Substitutions in a minibinder against Epilithonimonas aldolase

The target was aldolase from Epilithonimonas, possibly a single domain of the enzyme.

Target sequence: MNAKLVADEINYWSVLIYYNNKKNTVISSKTTVISESELSEKEKIIYNKLKDWRADKAREAQLPAYIIFHNTHLMSIARHKPCTLDDLENVNGIEKRKVEKFGIEILEVLENA

Starting binder sequence: NMFLDLLKEILNFFEFIYDNEIESLSEKGLEKLLNATRQHILYFYDKYQEIKSSFSKKEKKIYKDLFSELVSVYFDILEFYKKRQRKRKANQ

Predicted structure:
Amino acid sequence: MNAKLVADEINYWSVLIYYNNKKNTVISSKTTVISESELSEKEKIIYNKLKDWRADKAREAQLPAYIIFHNTHLMSIARHKPCTLDDLENVNGIEKRKVEKFGIEILEVLENA
Amino acid sequence: NMFLDLLKEILNFFEFIYDNEIESLSEKGLEKLLNATRQHILYFYDKYQEIKSSFSKKEKKIYKDLFSELVSVYFDILEFYKKRQRKRKANQ
Repeated sequence: MNAKLVADEINYWSVLIYYNNKKNTVISSKTTVISESELSEKEKIIYNKLKDWRADKAREAQLPAYIIFHNTHLMSIARHKPCTLDDLENVNGIEKRKVEKFGIEILEVLENA
Repeated sequence: NMFLDLLKEILNFFEFIYDNEIESLSEKGLEKLLNATRQHILYFYDKYQEIKSSFSKKEKKIYKDLFSELVSVYFDILEFYKKRQRKRKANQ
């Protein structure tokens, strides 16, 4: 399969997605495990640094921030302050694939907080 | 579950491109691939929010795993594109 043929197939899928999404409305889940008011002042500082990191990733990727991580996940990370990738995997609601992709960056944010 | 089957097929398609064809894509081809992948991410996220109340606990788990893999492959493609851009600029 050559690059030109593959690119043409991708264009077909782009048209399908555009058509299906023209009526798209954003519906966010309000289900949270932890509200921001439950965080200590130090935890809020960490949480805000994680939100800044997420905003940079979202801008880089041209994706909404909630696609990267939900606020509740970042609050849980700020509360538990994992020190290792294994600790991060144990934070409730964090998918293993996201730890594989972002875990080292998240730990760096936590160390520099 | 037709939604999860579709999500899996789309994920397999983008994973196949990344694993087998990405080296041969032009920068324009990569930009189109990124846009297509991004639009699918947005579509599946929004559609899941509409229909998730009908999903079992197992189906919600399957969705979360598949969707996180789709986002991961998108970032893999993005990293490849950025690396190629840096090499082109360094060779100017």

All structures and binding outcomes here were predicted by computer, and none was measured.

1. Predicted effect of S68A on affinity: beneficial. In the binder's third helix, serine had rested against the target's E95. Alanine kept that contact and added the target's K98. The binder also settled differently, forming a salt bridge from its E79 to the target's K101, while its I17 and V71 drew away from the target's V6 and I67, respectively. Alanine favors helices and has no hydroxyl to strip of water, so it may have fitted better against the carbon stems of these charged side chains. This design became the running best.

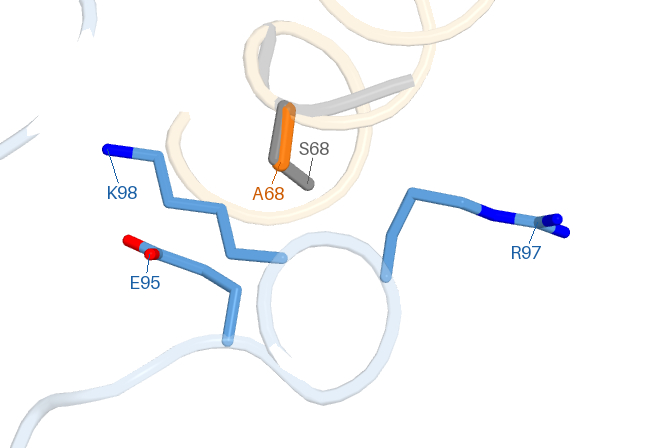
S68A with target residues E95, R97 and K98; in the close-ups, the old side chain is gray, the new one orange and the target's residues blue. Each close-up shows one of several predicted models, with close polar atoms joined by dashes; some don't hold up in repeat predictions, and the text doesn't count them.

2. The K64R design was classed as neutral for predicted affinity. Lysine, in the third helix, had touched the target's E95, and arginine did the same. Both offered a long, positively charged side chain, and although the binder moved, the exchange added no contact. The running best kept lysine.

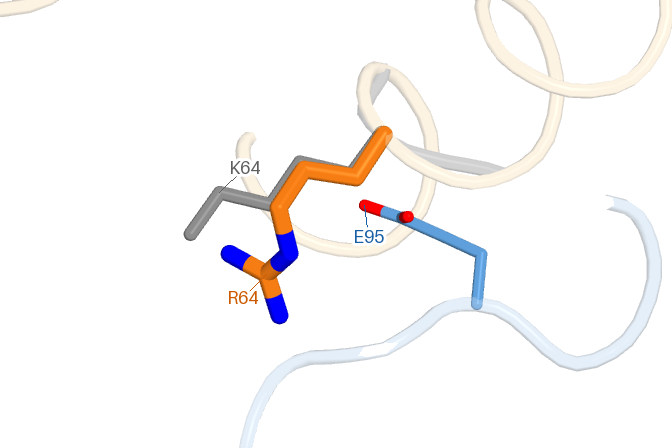
K64R beside the target's E95.

3. With Y45R installed, the binder was predicted to bind less well. Tyrosine, in the second helix, had lain against the target's Y66, I67 and H70. In the repositioned complex, arginine reached Y66 and I67 but not H70. A flexible, charged chain was probably a poor replacement for a flat ring on this largely nonpolar patch, and the substitution was dropped.

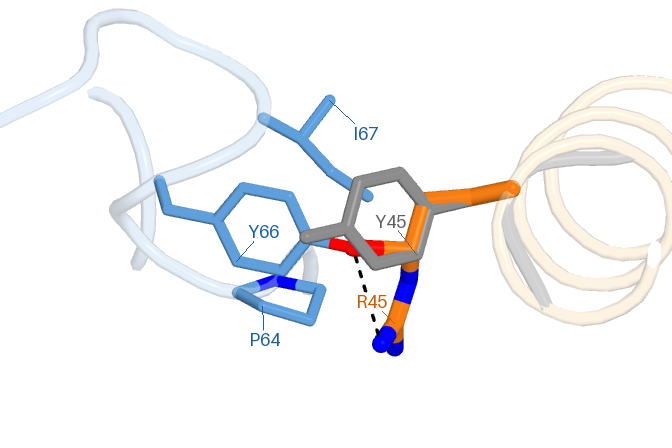
Y45R with the target's P64, Y66 and I67.

4. Expected effect of F80V on affinity: none. Neither side chain at this third-helix position made lasting contact with the target. As the binder shifted, its V71 regained the target's I67 and its E79 lost the salt bridge to the target's K101. These changes may have offset each other, or may simply have mattered little. The running best stood.

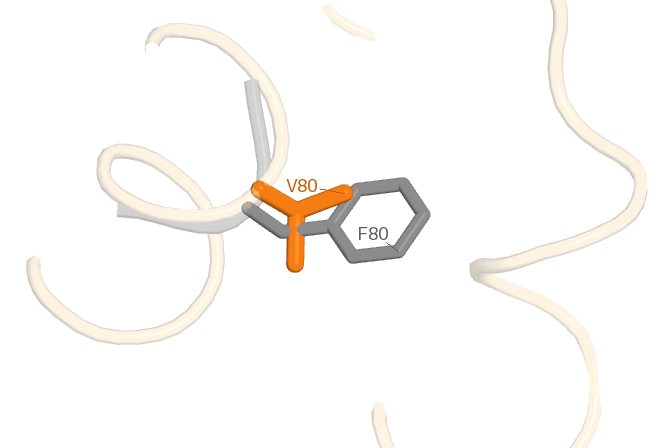
F80V, with no target residue near enough to draw.

5. The K32D design fell in the affinity-neutral class, by prediction. It reversed a charge in the second helix, where neither lysine nor aspartate steadily engaged the target. A small rearrangement let the binder's D76 form a salt bridge with the target's R97, but the extra ion pair brought no evident advantage. The substitution was not kept.

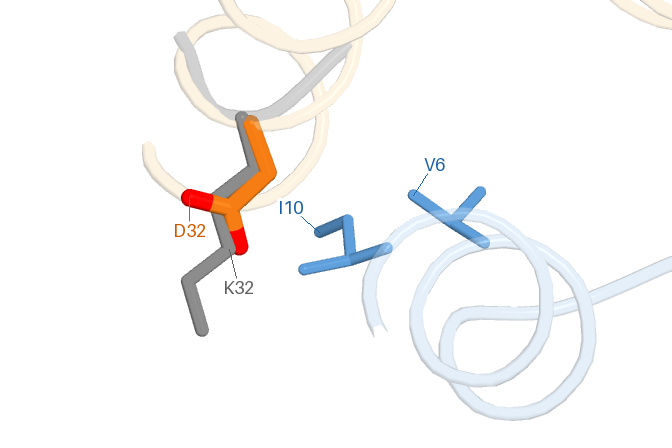
K32D with the target's V6 and I10.

6. With L6S in place, the modelled binding was about equal to that of the running best. Leucine, in the first helix, had no regular partner on the target, and serine found none when the binder moved. Giving up a hydrophobic side chain here apparently cost the interface little, though this did not establish its effect on folding. Leucine stayed.

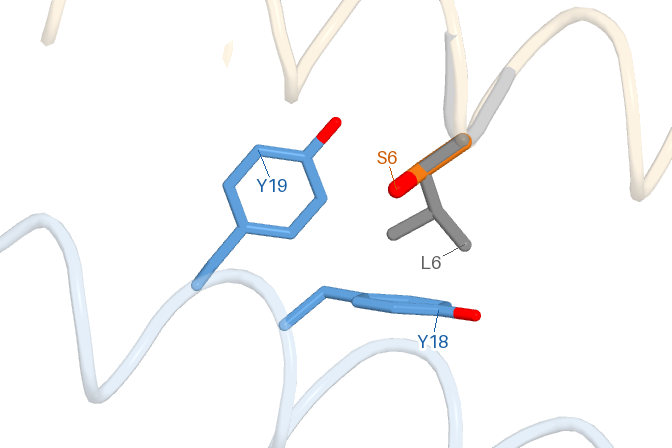
L6S with the target's Y18 and Y19.

7. Predicted effect of L78Y on affinity: strongly detrimental. Leucine, in the third helix, had sat against the target's E60 and A61. Tyrosine kept both and added a hydrogen bond to the backbone of E60. Elsewhere, the binder's L42 and V71 met the target's I67 and its F75 met the target's L63, while its K82 stopped leaning on E60. These contacts did not explain so large a decline. The bulky ring may have forced a less favorable fit overall, and the design was discarded.

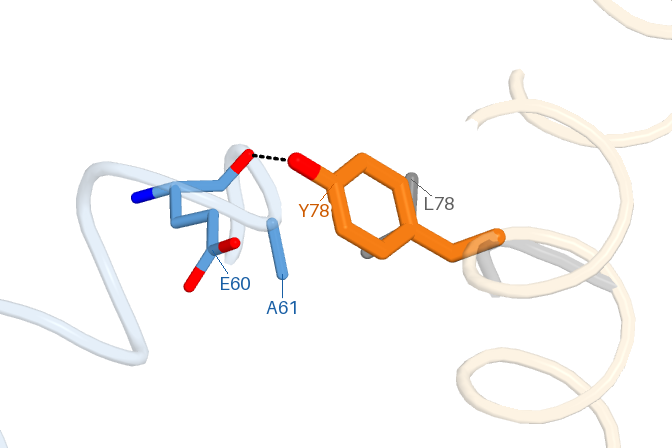
L78Y beside the target's E60 and A61.

8. The computed classification of E59Q was affinity-neutral. The substitution removed a negative charge from the third helix while preserving the side chain's size. The binder's placement changed, but neither residue held on to the target, which probably explained the indifference. The running best was unchanged.

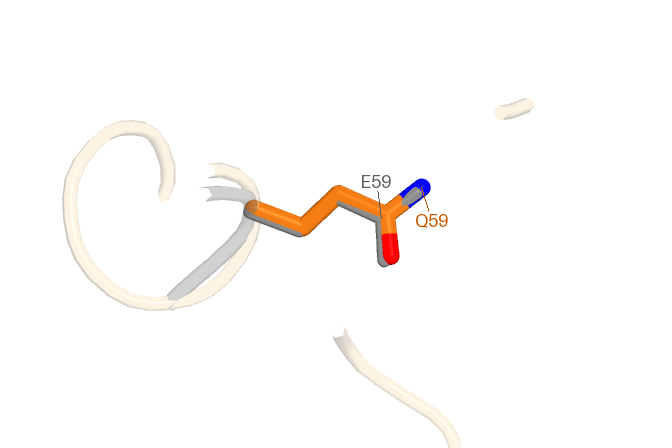
E59Q, with no target residue within drawing range.

9. With K57E installed, the binder was expected to be equivalent to the running best. This third-helix position lacked a steady target contact with either charge. The binder adjusted and its R38 gained a hydrogen bond to the target's Q62, without appreciable benefit. The substitution was set aside.

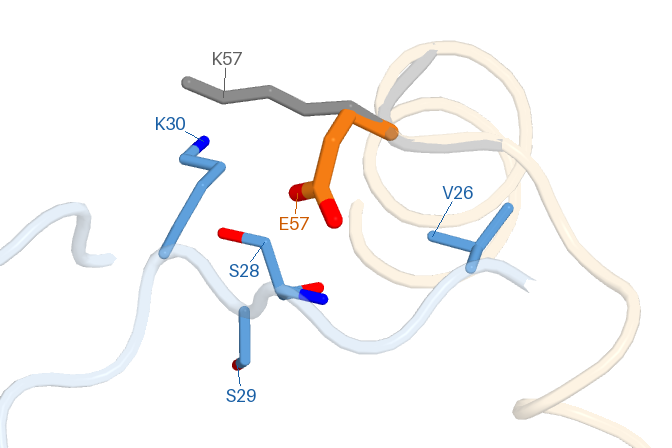
The binder's K57E with the target's V26, S28, S29 and K30.

10. Expected effect of K57W on affinity: none. Tryptophan, like lysine and glutamate, found no lasting partner on the target, although the binder shifted enough for its F13 to touch the target's V6. Positive, negative and aromatic side chains had now fared alike, suggesting that this position contributed little to recognition. Lysine was retained.

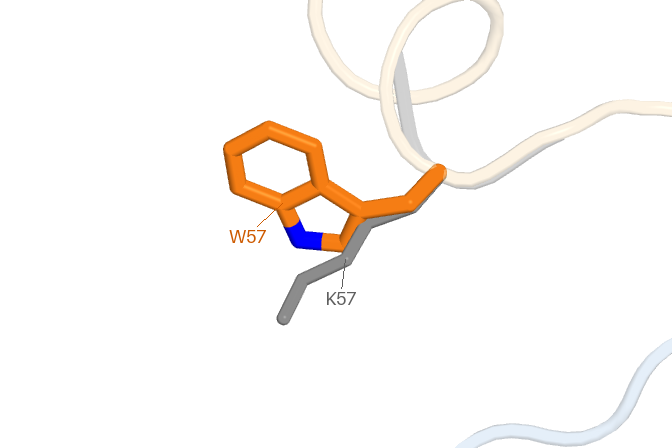
The binder's K57W, with no target residue close enough to show.

11. The K47R design was predicted to be affinity-neutral. This conservative exchange in the second helix kept the positive charge. Even with some movement of the binder, arginine engaged the target no more steadily than lysine had, and it was not carried forward.

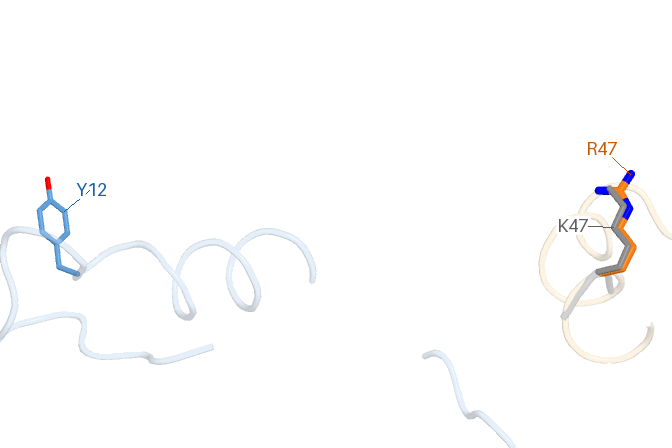
K47R with the target's Y12.

12. With R38K installed, the prediction was for an inferior binder. Arginine, in the second helix, had spanned the target's loop residues Q62 and L63, whereas lysine touched only L63. In the altered fit, the binder's V71 met the target's I67 and its K82 no longer rested on the target's E60. Since the charge was conserved, arginine's reach and broad, flat guanidinium group were probably what suited this loop. The running best kept arginine.

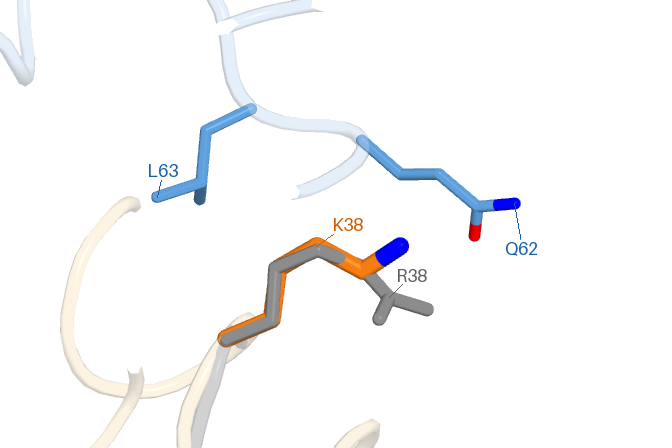
R38K beside the target's Q62 and L63.

13. Predicted effect of V71L on affinity: beneficial. Valine, in the third helix, had only grazed the target's I67, a contact that came and went in earlier designs. Leucine sat firmly against it, and the binder resettled so that its L42 also reached the target's L63. The longer side chain probably filled a gap over this hydrophobic surface, and leucine also suits a helix better than valine does. The new running best was S68A/V71L.

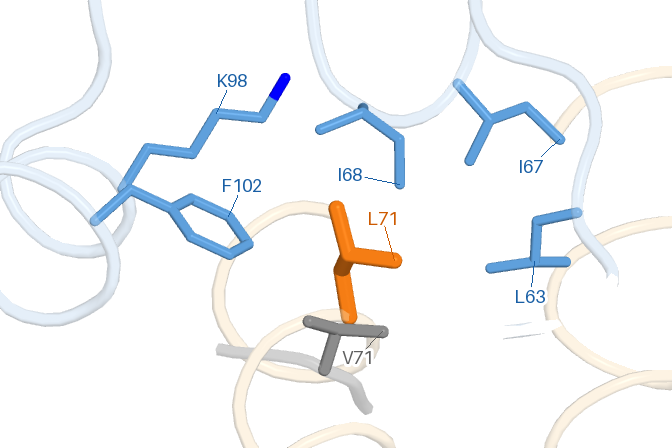
V71L with the target's L63, I67, I68, K98 and F102.

14. The modelled classification of K82N was affinity-neutral. Lysine, late in the third helix, had lain along the target's E60 and formed a salt bridge with it. The shorter, uncharged asparagine scarcely reached E60, while the binder's I41 gained contact with the target's L63. The salt bridge appeared dispensable, perhaps because water competes well for exposed charges or because the new contact compensated. The running best did not change.

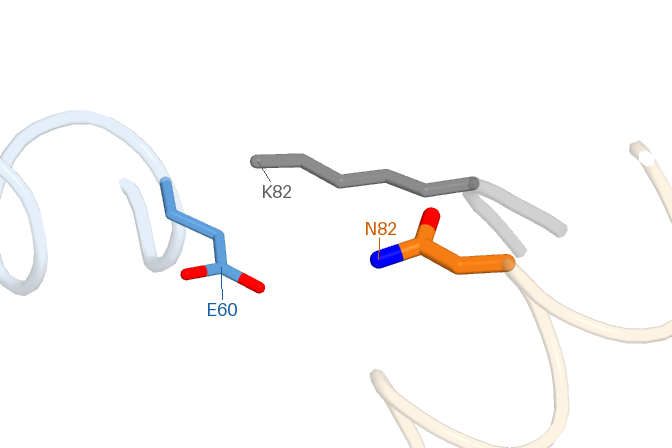
K82N beside the target's E60.

15. With F13M in place, the binder was predicted to perform about as well as before. Phenylalanine, in the first helix, had touched the target's W13, but methionine held no steady contact in the shifted complex. The aromatic pairing therefore seemed to contribute little. The substitution was not adopted.

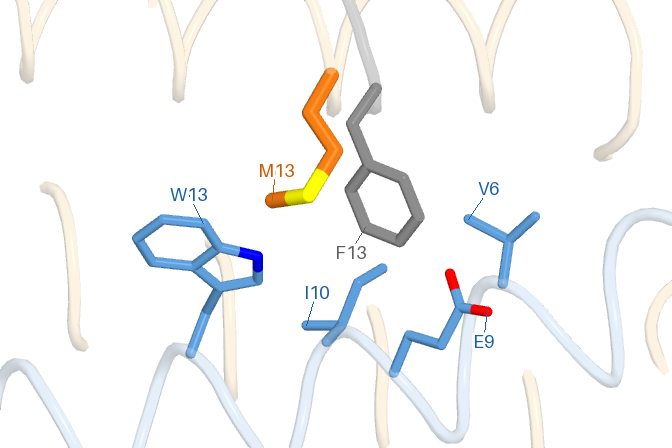
The binder's F13M with the target's V6, E9, I10 and W13.

16. Expected effect of E9Q on affinity: none. The binder moved, but neither glutamate nor its neutral amide counterpart engaged the target consistently from this first-helix position. Removing the charge thus broke no evident interaction, and the running best stood.

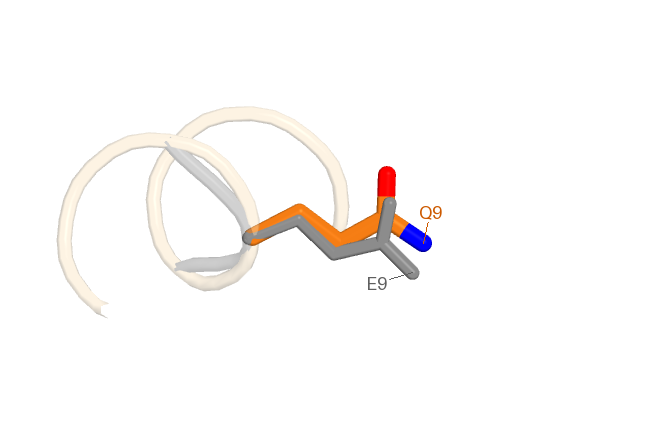
The binder's E9Q, with no target residue near enough to include.

17. The E21D design was classed as neutral in computed affinity. Glutamate, in the first helix, had just brushed the target's M1, and the shorter aspartate had no stable contact. The helix found other partners, placing the binder's L7 against the target's L16 and its K8 and L11 against the target's Y12. That this made so little difference suggested a loose role for the first helix. Glutamate stayed.

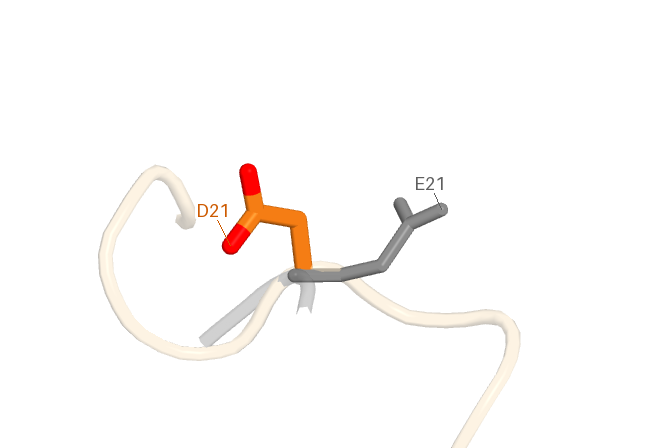
E21D, with no target residue close enough to draw.

18. With S72V installed, the design was predicted to be a superior binder. Serine, in the third helix, had touched the target's R97 and hydrogen-bonded to it. Valine gave up that bond but lay against both R97 and K101. As the binder reseated, its I41 reached the target's L63 and its L71 reached the target's I68, while its F75 and K82 lost their packing with the target's K101 and E60, respectively. As at position 68, a nonpolar group probably suited the carbon stems of the target's charged residues better than a hydroxyl did. The running best became S68A/V71L/S72V.

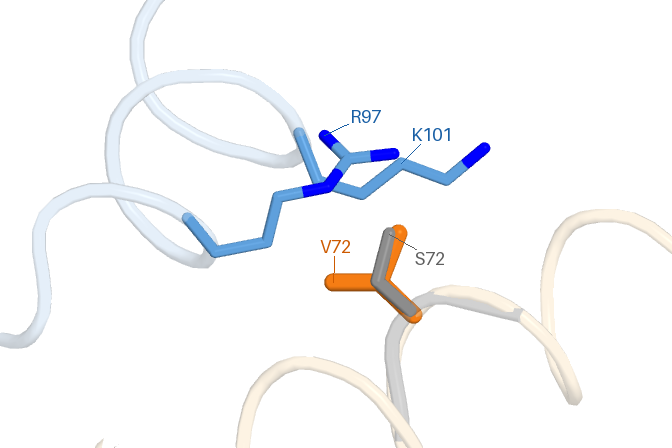
S72V with the target's R97 and K101.

19. Predicted effect of F75M on affinity: none to speak of. Phenylalanine, in the third helix, had touched the target's K57, A61, I68 and F102. Methionine retained only A61 and F102 as the binder adjusted. A flexible hydrophobic side chain may have covered enough of the site to stand in for the ring, but it offered no gain and was not kept.

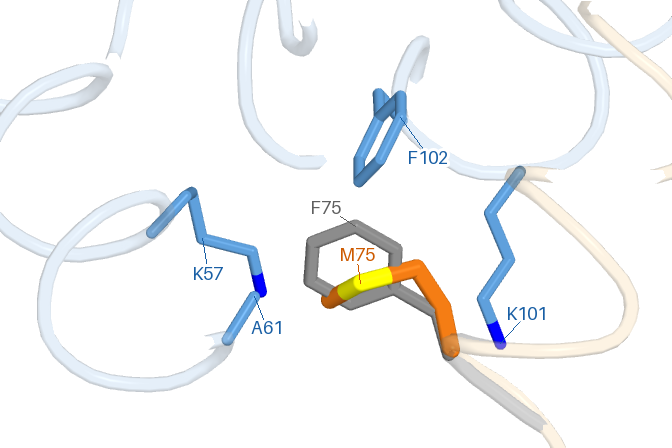
F75M with the target's K57, A61, K101 and F102.

The best design overall was S68A/V71L/S72V. Its predicted binding was far better than that of the starting design, and its interface was modelled with confidence.

Final binder sequence: NMFLDLLKEILNFFEFIYDNEIESLSEKGLEKLLNATRQHILYFYDKYQEIKSSFSKKEKKIYKDLFAELLVVYFDILEFYKKRQRKRKANQ

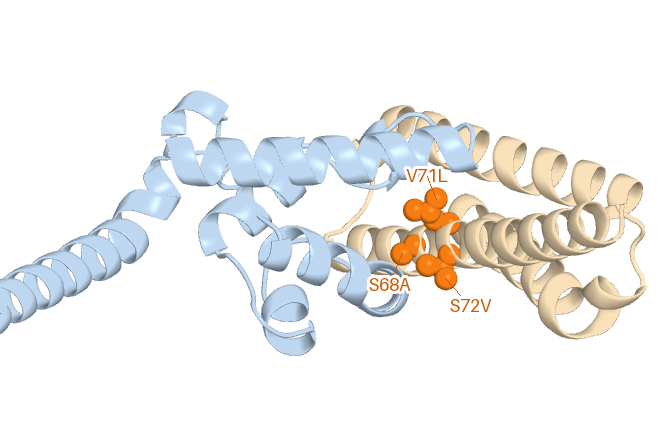
The whole final complex, with the target pale blue, the binder pale orange and the side chains that differ from the start as orange spheres.

Against this target, the predictions favored close nonpolar packing by the binder's third helix. They preferred alanine to serine at 68, against the target's E95 and K98; leucine to valine at 71, against the target's I67 and I68; and valine to serine at 72, against the target's R97 and K101. Binder position 75, facing the target's A61 and F102, accepted either phenylalanine or methionine. In the second helix, the predictions favored arginine at 38 along the target's Q62 and L63, and tyrosine at 45 over the target's Y66 and I67.

The binder's I41, L42, F67 and Y74 completed the hydrophobic face, with Y74 hydrogen-bonding to the backbone of the target's A61. Its acidic E69, D76 and E79 formed salt bridges in the target's R97 and K101 patch. None of these positions was varied, so their individual importance remained untested.

The predictions argued against lysine at binder position 38, arginine at 45 and, above all, tyrosine in place of leucine at 78. They gave little reason to alter the first helix or residues without steady target contacts, and an added hydrogen bond or salt bridge did not reliably help. What they favored was nonpolar side chains sized to fit the target's hydrophobic surface and the stems of its neighboring charged residues.